The target was the excisionase of Paraburkholderia dipogonis, or possibly one domain of it: MPELPPRQPSFAKANQVTSAEYVTVSLASTMTGLTPKAIRRKIEEGKWVEGKEFFRTPDGGVLISIQGFVRWVEGIA

The starting binder was a nanobody: QVQLVESGGGLVQAEGSLRLSCLVSGDVFSKHDLGWYRQAPGKQREFVARITSYGKTYYADSVRGRFTISKDNSKKTLYLQMGSLQPEDTAVYYCRLISPNDYWGQGTQVTVSS

Modelled complex:
Amino acid sequence: MPELPPRQPSFAKANQVTSAEYVTVSLASTMTGLTPKAIRRKIEEGKWVEGKEFFRTPDGGVLISIQGFVRWVEGIA
Amino acid sequence: QVQLVESGGGLVQAEGSLRLSCLVSGDVFSKHDLGWYRQAPGKQREFVARITSYGKTYYADSVRGRFTISKDNSKKTLYLQMGSLQPEDTAVYYCRLISPNDYWGQGTQVTVSS
């Protein structure tokens, strides 16, 4: 049986990284290195603001805006 | 347009009490979280307390058990009841309507003498 040559996919598309717009507190913790407690404290203390760094979902949960976090780190917020 | 006006500051002896008030104009009082912050001379402004639009409260560790945040939706007024005051509580106290536009009052001075 002839072996098929290995498929050489274009990695240019696979190497492009698009960030998720909004993530759970747990995933934000993993991505940023902040503990979930640290994230919640920033929300509680008003260092992160609803509509900027986080949003509430219709069911009352919290999602972190990755772009909001980036702007906050850079001092643009 | 939204304006916040603090009142109730003053000079008080250590272990004393004060109640701060913050009157909020505009139709946004009940829709947003509200908070108190303070700034002592030479220090950065720090968080004191927050009350959510649903009534849940949060406090900085340094004031927990001594200060109580509350609000009266009908009077559009935010309160901070401060008890067991210490000289370290001396600061200008600011109220804040926490929103993307982020509104602050002008501040009221609290001075705690030993």

The site comprised a helical stretch (target R41 and I43 to E45), loop residues (target G46 and V49 to K52) and strand residues (target F54, R56 and T57). At the start, nanobody Y37, R50 and R96 hydrogen-bonded to the backbone of target E45, E44 and G46, respectively, while nanobody F47, Y58 and I98 lay against target E45, E44 and V49.

Numbering is sequential along each chain, and residues belong to the nanobody unless marked as the target's. All structures were predicted and all outcomes computed from their interfaces, with nothing measured.

## Y58R

Y58, in CDR2, rested against target E44. Arginine here came out behind the starting design in the prediction. The mutant could not be placed reliably, suggesting that a complementary charge was no substitute for the ring's packing.

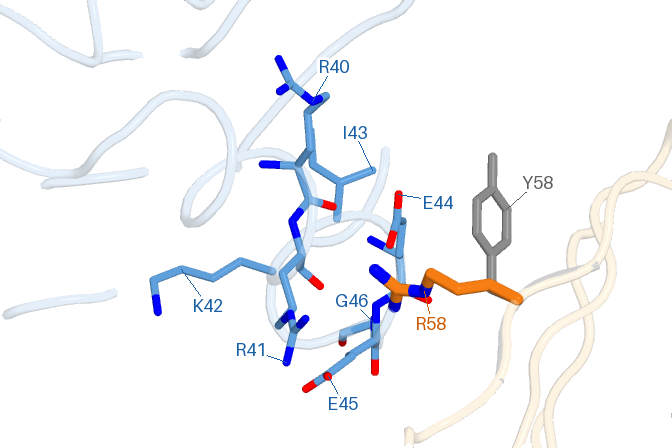
Y58R near target E44, with the old side chain in gray, the new one in orange and target residues in blue. Dashes in these pictures mark polar contacts in a single prediction; the text counts only contacts that most of the models share.

## R50V/Y58E

Both substitutions replaced CDR2 residues touching target E44. The pair was predicted to be harmful, and no dependable pose emerged. Valine cannot make arginine's side-chain hydrogen bonds, and glutamate may have been repelled by the acidic helix.

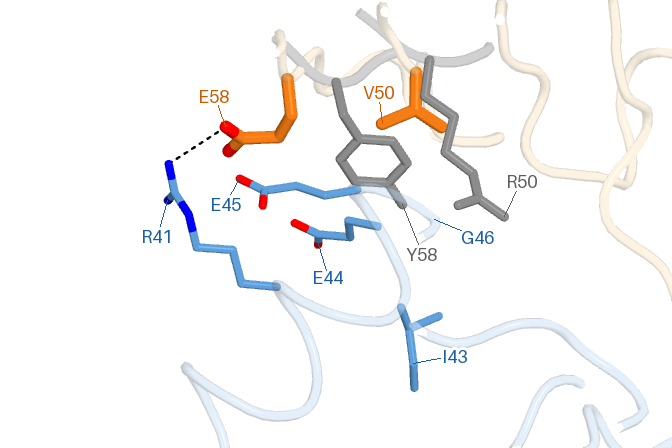
R50V/Y58E beside target R41, E44 and E45.

## R50N/I98L

R50 hydrogen-bonded to target E44, while I98, in CDR3, leaned on target V49. This mutant was expected to be a weaker binder. Its placement was uncertain, and neither substitution could be blamed separately.

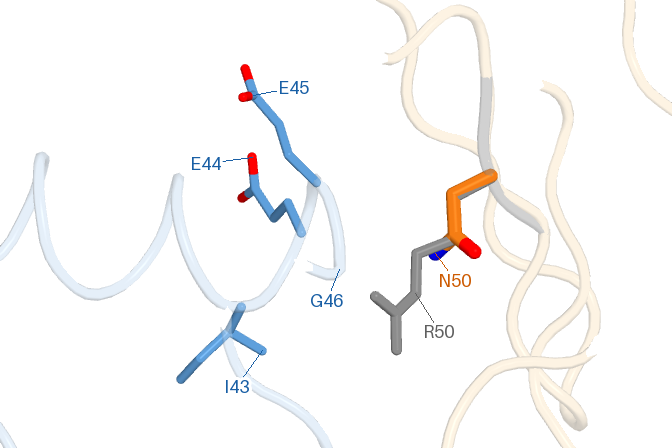
R50N beside target I43 to G46.

## Y58K/S99L

Lysine replaced the ring on target E44, and leucine replaced a CDR3 serine that grazed target V49. The modelled interaction got weaker, with no settled pose. As with Y58R, losing the ring may have mattered, although S99L could have contributed.

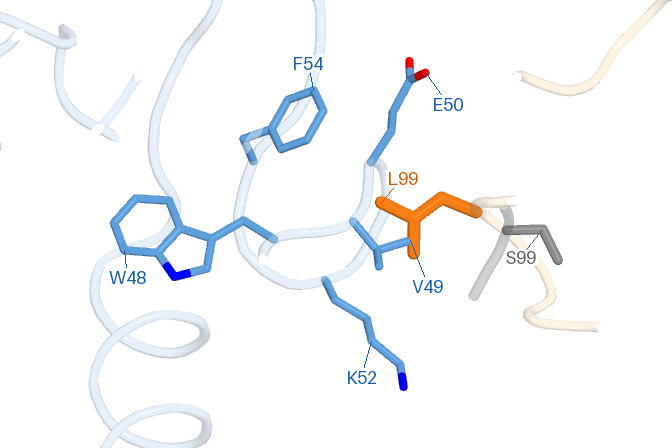
S99L near target V49, E50 and K52.

## S53R

S53, in CDR2, had no consistent contact with the target. Arginine was predicted to be helpful, and this mutant became the incumbent. R53 formed a salt bridge with target E50, which apparently outweighed its proximity to the positive charge of target R56.

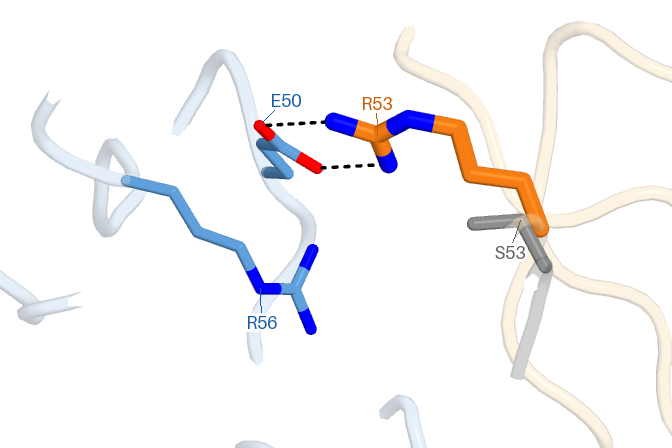
S53R with target E50 and R56.

## R50H/R53Y

In the incumbent, R50 hydrogen-bonded to the backbone of target I43 and E44, R53 paired with target E50, and both lay near target R56. Replacing them with histidine and tyrosine was predicted to be very harmful. No convincing pose remained, plausibly in part because tyrosine cannot form the salt bridge.

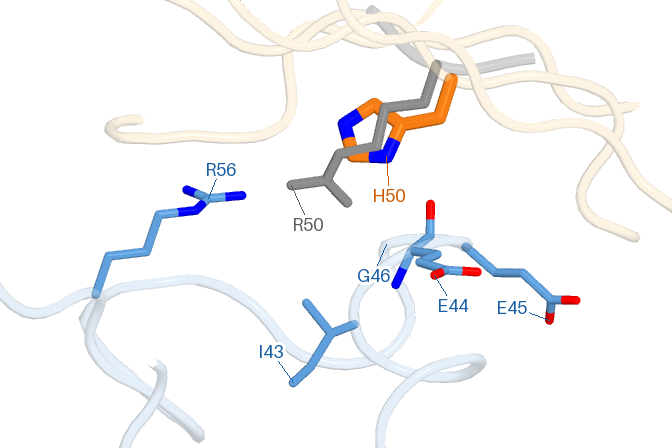
R50H with target I43, E44 and R56.

## R50A/R53K

Alanine truncated the side chain on target I43 and E44, while lysine kept a positive charge at the position facing target E50. The mutant came out far behind in the prediction. Without a reliable pose, it was unclear whether the truncation, lysine's shorter reach or both were responsible.

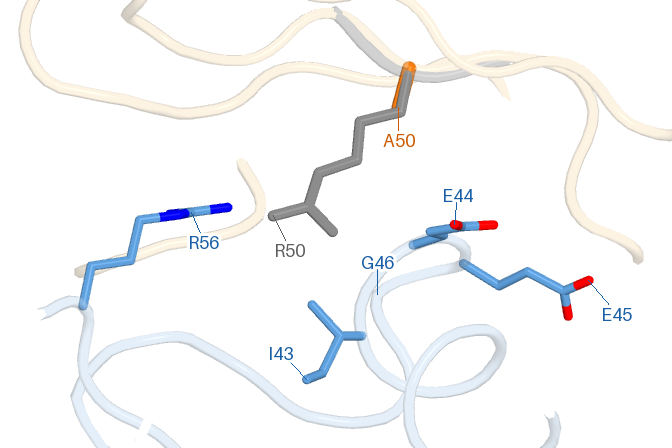
R50A with target I43, E44 and R56.

## R50L/R53N

The same arginines, contacting the target's helix and E50, became leucine and asparagine. By the model, this mutant was much less likely to bind. It had no well-defined placement, perhaps because leucine offers no side-chain hydrogen bond and asparagine no charge.

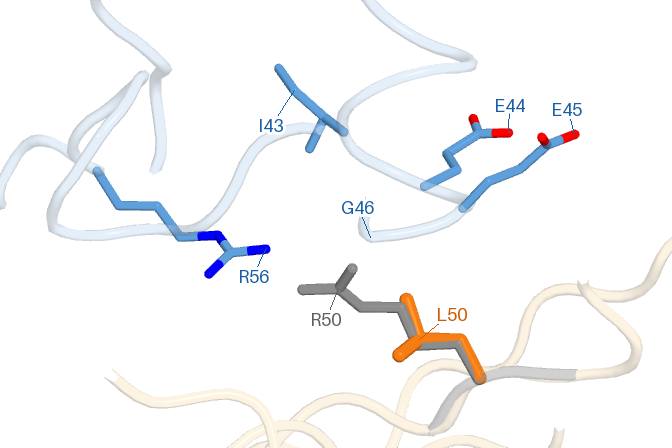
R50L beside target I43 to G46 and R56.

## R53S/Y54K

R53, the partner of target E50, reverted to serine, and Y54, which had no regular contact, became lysine. The modelled interaction got much weaker. The pose was unresolved, but a positive charge one position along seemed unable to stand in for R53.

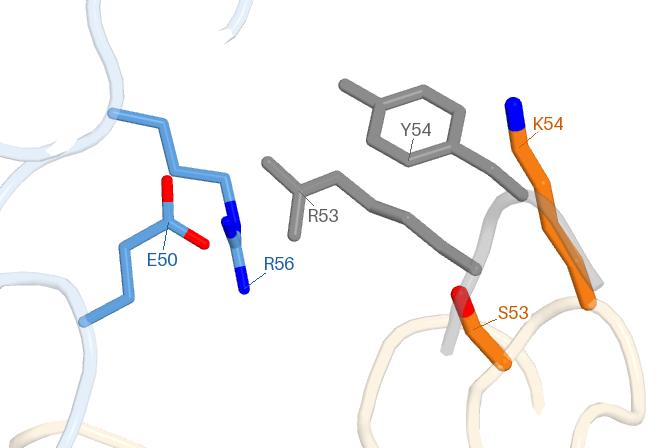
R53S/Y54K with target E50 and R56.

## R50N/P100Q

R50 contacted target I43 and E44 close to target R56, and P100, in CDR3, lay on target G51 and K52. The mutant came out ahead in the prediction, and both substitutions joined S53R in the incumbent.

N50 kept the hydrogen bond to the backbone of target E44, and Q100 kept proline's contacts. Y54 now lay against target R56, while D33, in CDR1, approached the like charge of target E50. Less positive charge near target R56 may have helped, but neither substitution was isolated. R50N had lost alongside I98L before R53 was present, so context probably mattered.

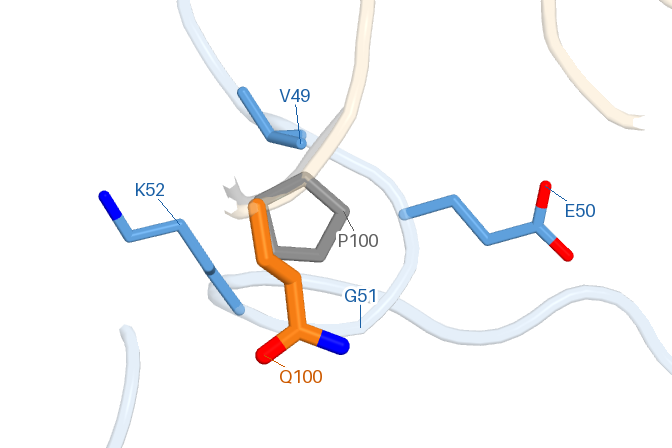
P100Q beside target V49 to K52.

## Y54F/I98L

Y54 rested on target R56, and I98 on target V49. With these conservative substitutions, the mutant was expected to be a stronger binder, and it became the incumbent. F54 stayed against target R56 without the hydroxyl, while L98 settled on target G46. Leucine's branching may fit better against glycine's exposed backbone, though the credit could belong to either change.

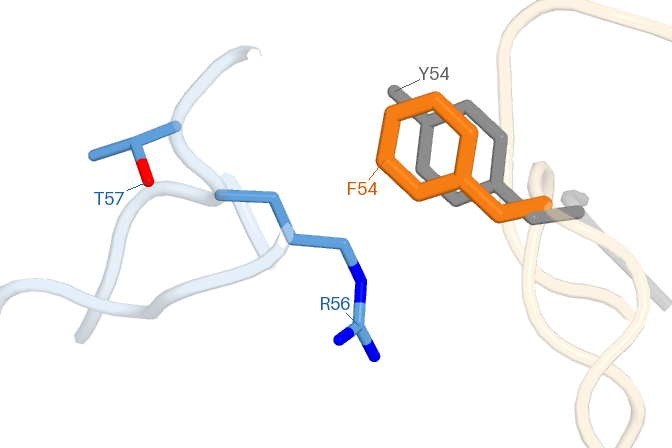
Y54F with target R56 and T57.

## R53S/L98I

These reversions replaced R53, which bridged to target E50 and now also leaned on target R56, and L98, which covered target G46. Together they were predicted to be very harmful.

S53 made no lasting contact, and I98 returned to target V49. T52 and F54 both lost their packing against target R56, and D33 was no longer near target E50. This suggested that R53 helped hold the surrounding CDR2 residues against the target.

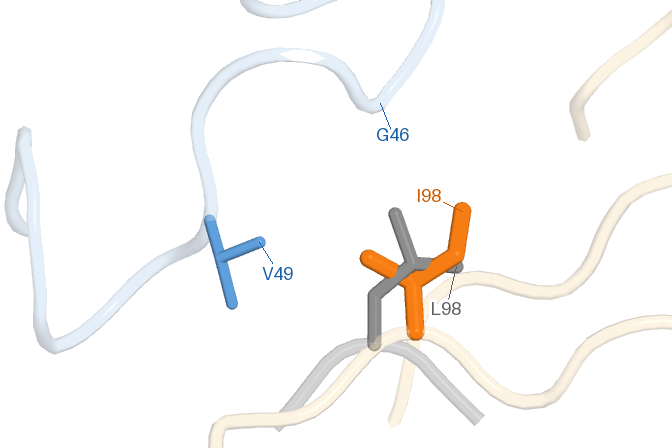
L98I with target G46 and V49.

## T52E

T52, in CDR2, sat against target R56. Glutamate here came out far behind in the prediction, despite the prospect of a salt bridge. No trustworthy pose explained why, though the longer, charged side chain may have fitted poorly where compact threonine had packed.

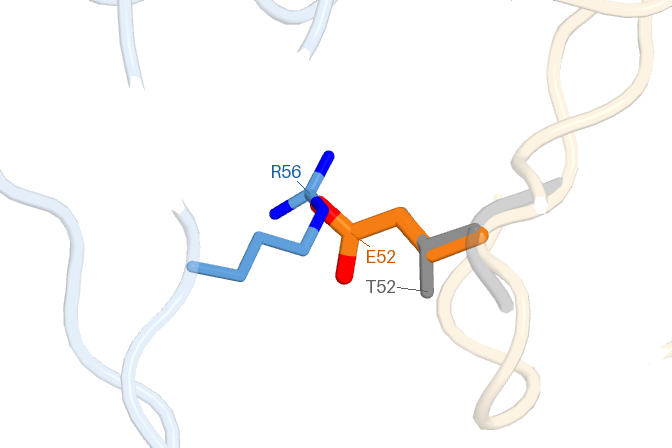
T52E beside target R56.

## N50S/L98M

N50 hydrogen-bonded to the backbone of target E44, and L98 lay on target G46. The pair was predicted to be harmless but no improvement, so the incumbent stayed. S50 and M98 reproduced those contacts, although a salt bridge between framework D61 and target R41 disappeared. Both positions seemed to tolerate similar chemistry.

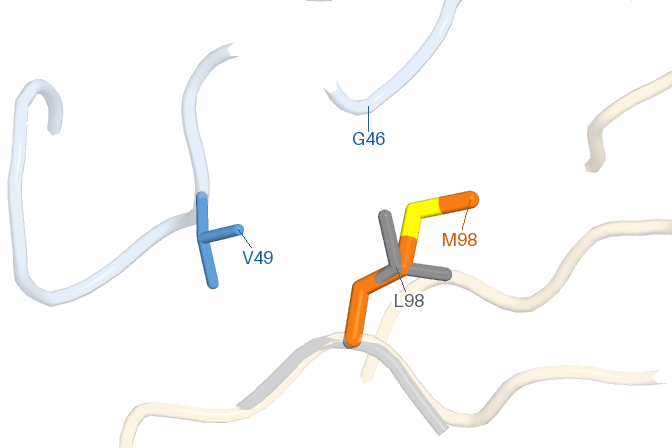
L98M with target G46 and V49.

## D33Y/S99K

D33 formed a salt bridge with target R56 while lying near target E50, and S99 only brushed target V49. The mutant was much less likely to bind, by the model, and could not be positioned with confidence. Loss of the salt bridge was a plausible cause, though the added bulk or lysine's charge may also have counted.

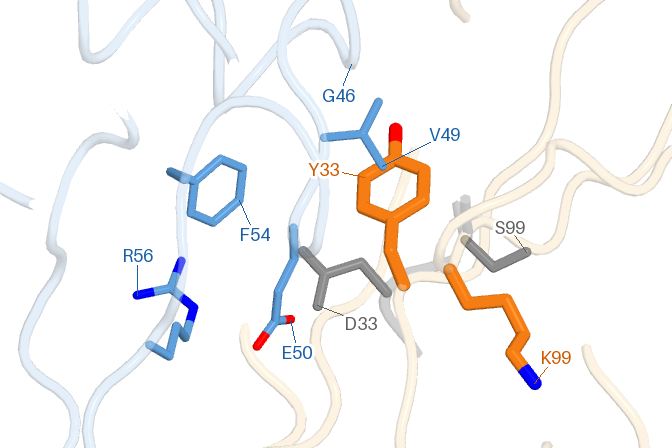
D33Y/S99K with target V49, E50 and R56.

## L98S/S99T

L98 covered target G46, and S99 skimmed target V49. With serine and threonine in their places, the modelled interaction got much weaker. Both new residues only grazed target V49, and a new backbone hydrogen bond between Q100 and target K52 did not compensate. Serine was probably too small and polar to replace leucine's packing.

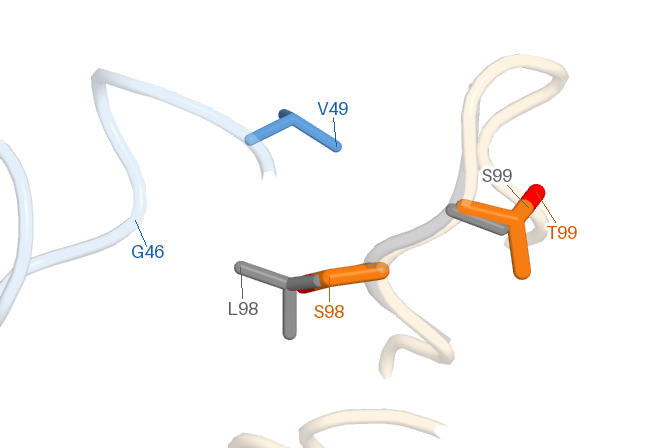
L98S/S99T with target G46 and V49.

## D33Y/Q100Y

Tyrosines replaced D33, the partner of target R56, and Q100, which lay on target G51 and K52. This was expected to be a much weaker binder. No clear pose emerged, and suspicion again fell on the missing aspartate, without clearing Q100Y.

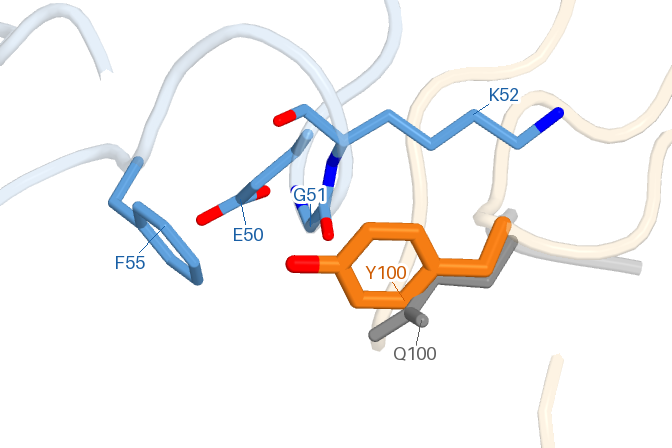
Q100Y near target E50, G51 and K52.

## D33S

This lone substitution removed the charge that lay near target E50 and paired with target R56. It was predicted to be very harmful. S33 had no persistent contact, and T52 lost its packing on target R56. The salt bridge was apparently worth more than any relief from repulsion, and may also have positioned the target's arginine.

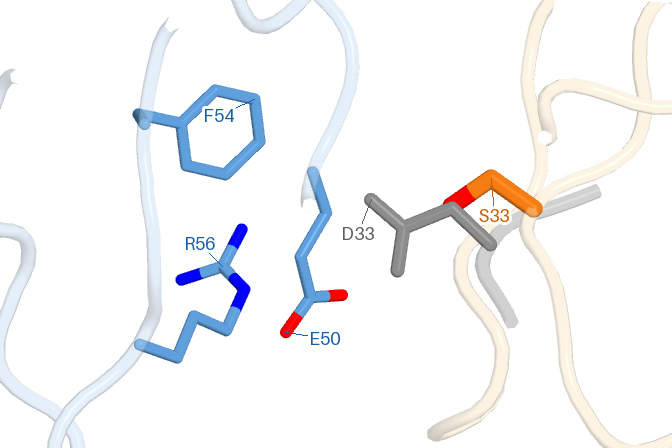
D33S with target E50, F54 and R56.

## R53Y/R96E

R53 engaged target E50 and R56, and R96, in CDR3, hydrogen-bonded to the backbone of target G46. The mutant came out far behind in the prediction, with no reliable pose. Both polar interactions were probably lost, and glutamate may have been unwelcome near target E45.

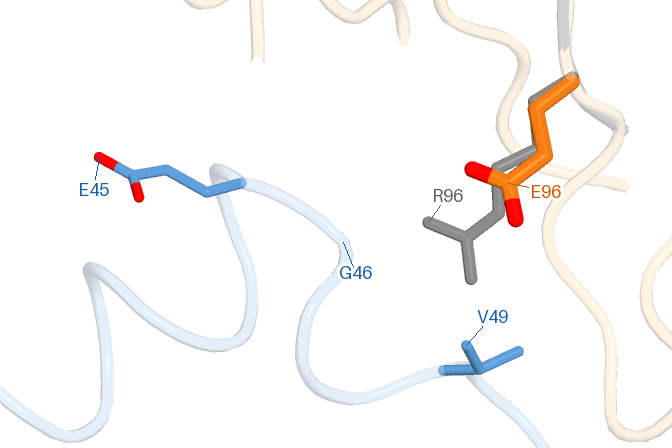
R96E with target E45, G46 and V49.

## The final design

The best design was the Y54F/I98L mutant, carrying R50N/S53R/Y54F/I98L/P100Q in all: QVQLVESGGGLVQAEGSLRLSCLVSGDVFSKHDLGWYRQAPGKQREFVANITRFGKTYYADSVRGRFTISKDNSKKTLYLQMGSLQPEDTAVYYCRLLSQNDYWGQGTQVTVSS

It came out far ahead of the start in the prediction, with an interface modelled at moderate confidence.

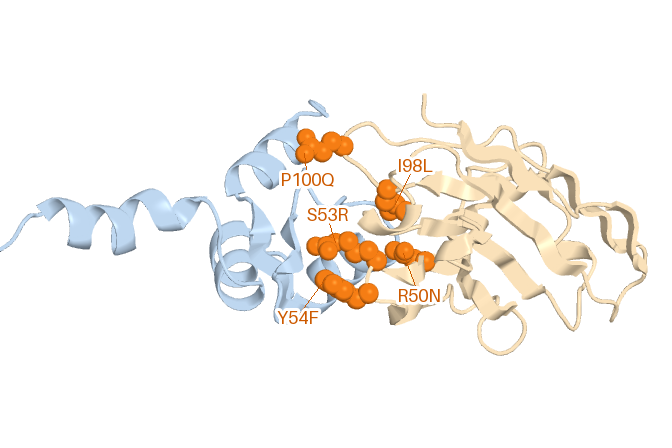
The final complex, with the target in pale blue, the nanobody in pale orange and side chains differing from the start as orange spheres.

The predictions favored a binder that met the target's E50 and R56 with opposite charges: arginine at 53 and aspartate at 33, each supported by a single substitution. Compact T52 and aromatic F54 added packing around target R56.

Along the helix, they favored keeping the ring of Y58 on target E44, with asparagine or serine at 50 sufficing for the backbone hydrogen bond in later designs. Framework Y37, F47 and D61 also contacted the helix but were never varied. Against the target's loop, the preferred arrangement had R96 as a hydrogen-bond donor, leucine or methionine at 98 on target G46, and Q100 on target G51 and K52.

The predictions argued against removing either charge at 33 or 53, or placing glutamate at 52 or arginine at 58 merely because an opposite charge lay nearby. Less directly, the paired substitutions also warned against an acid at 96 or a small polar residue at 98.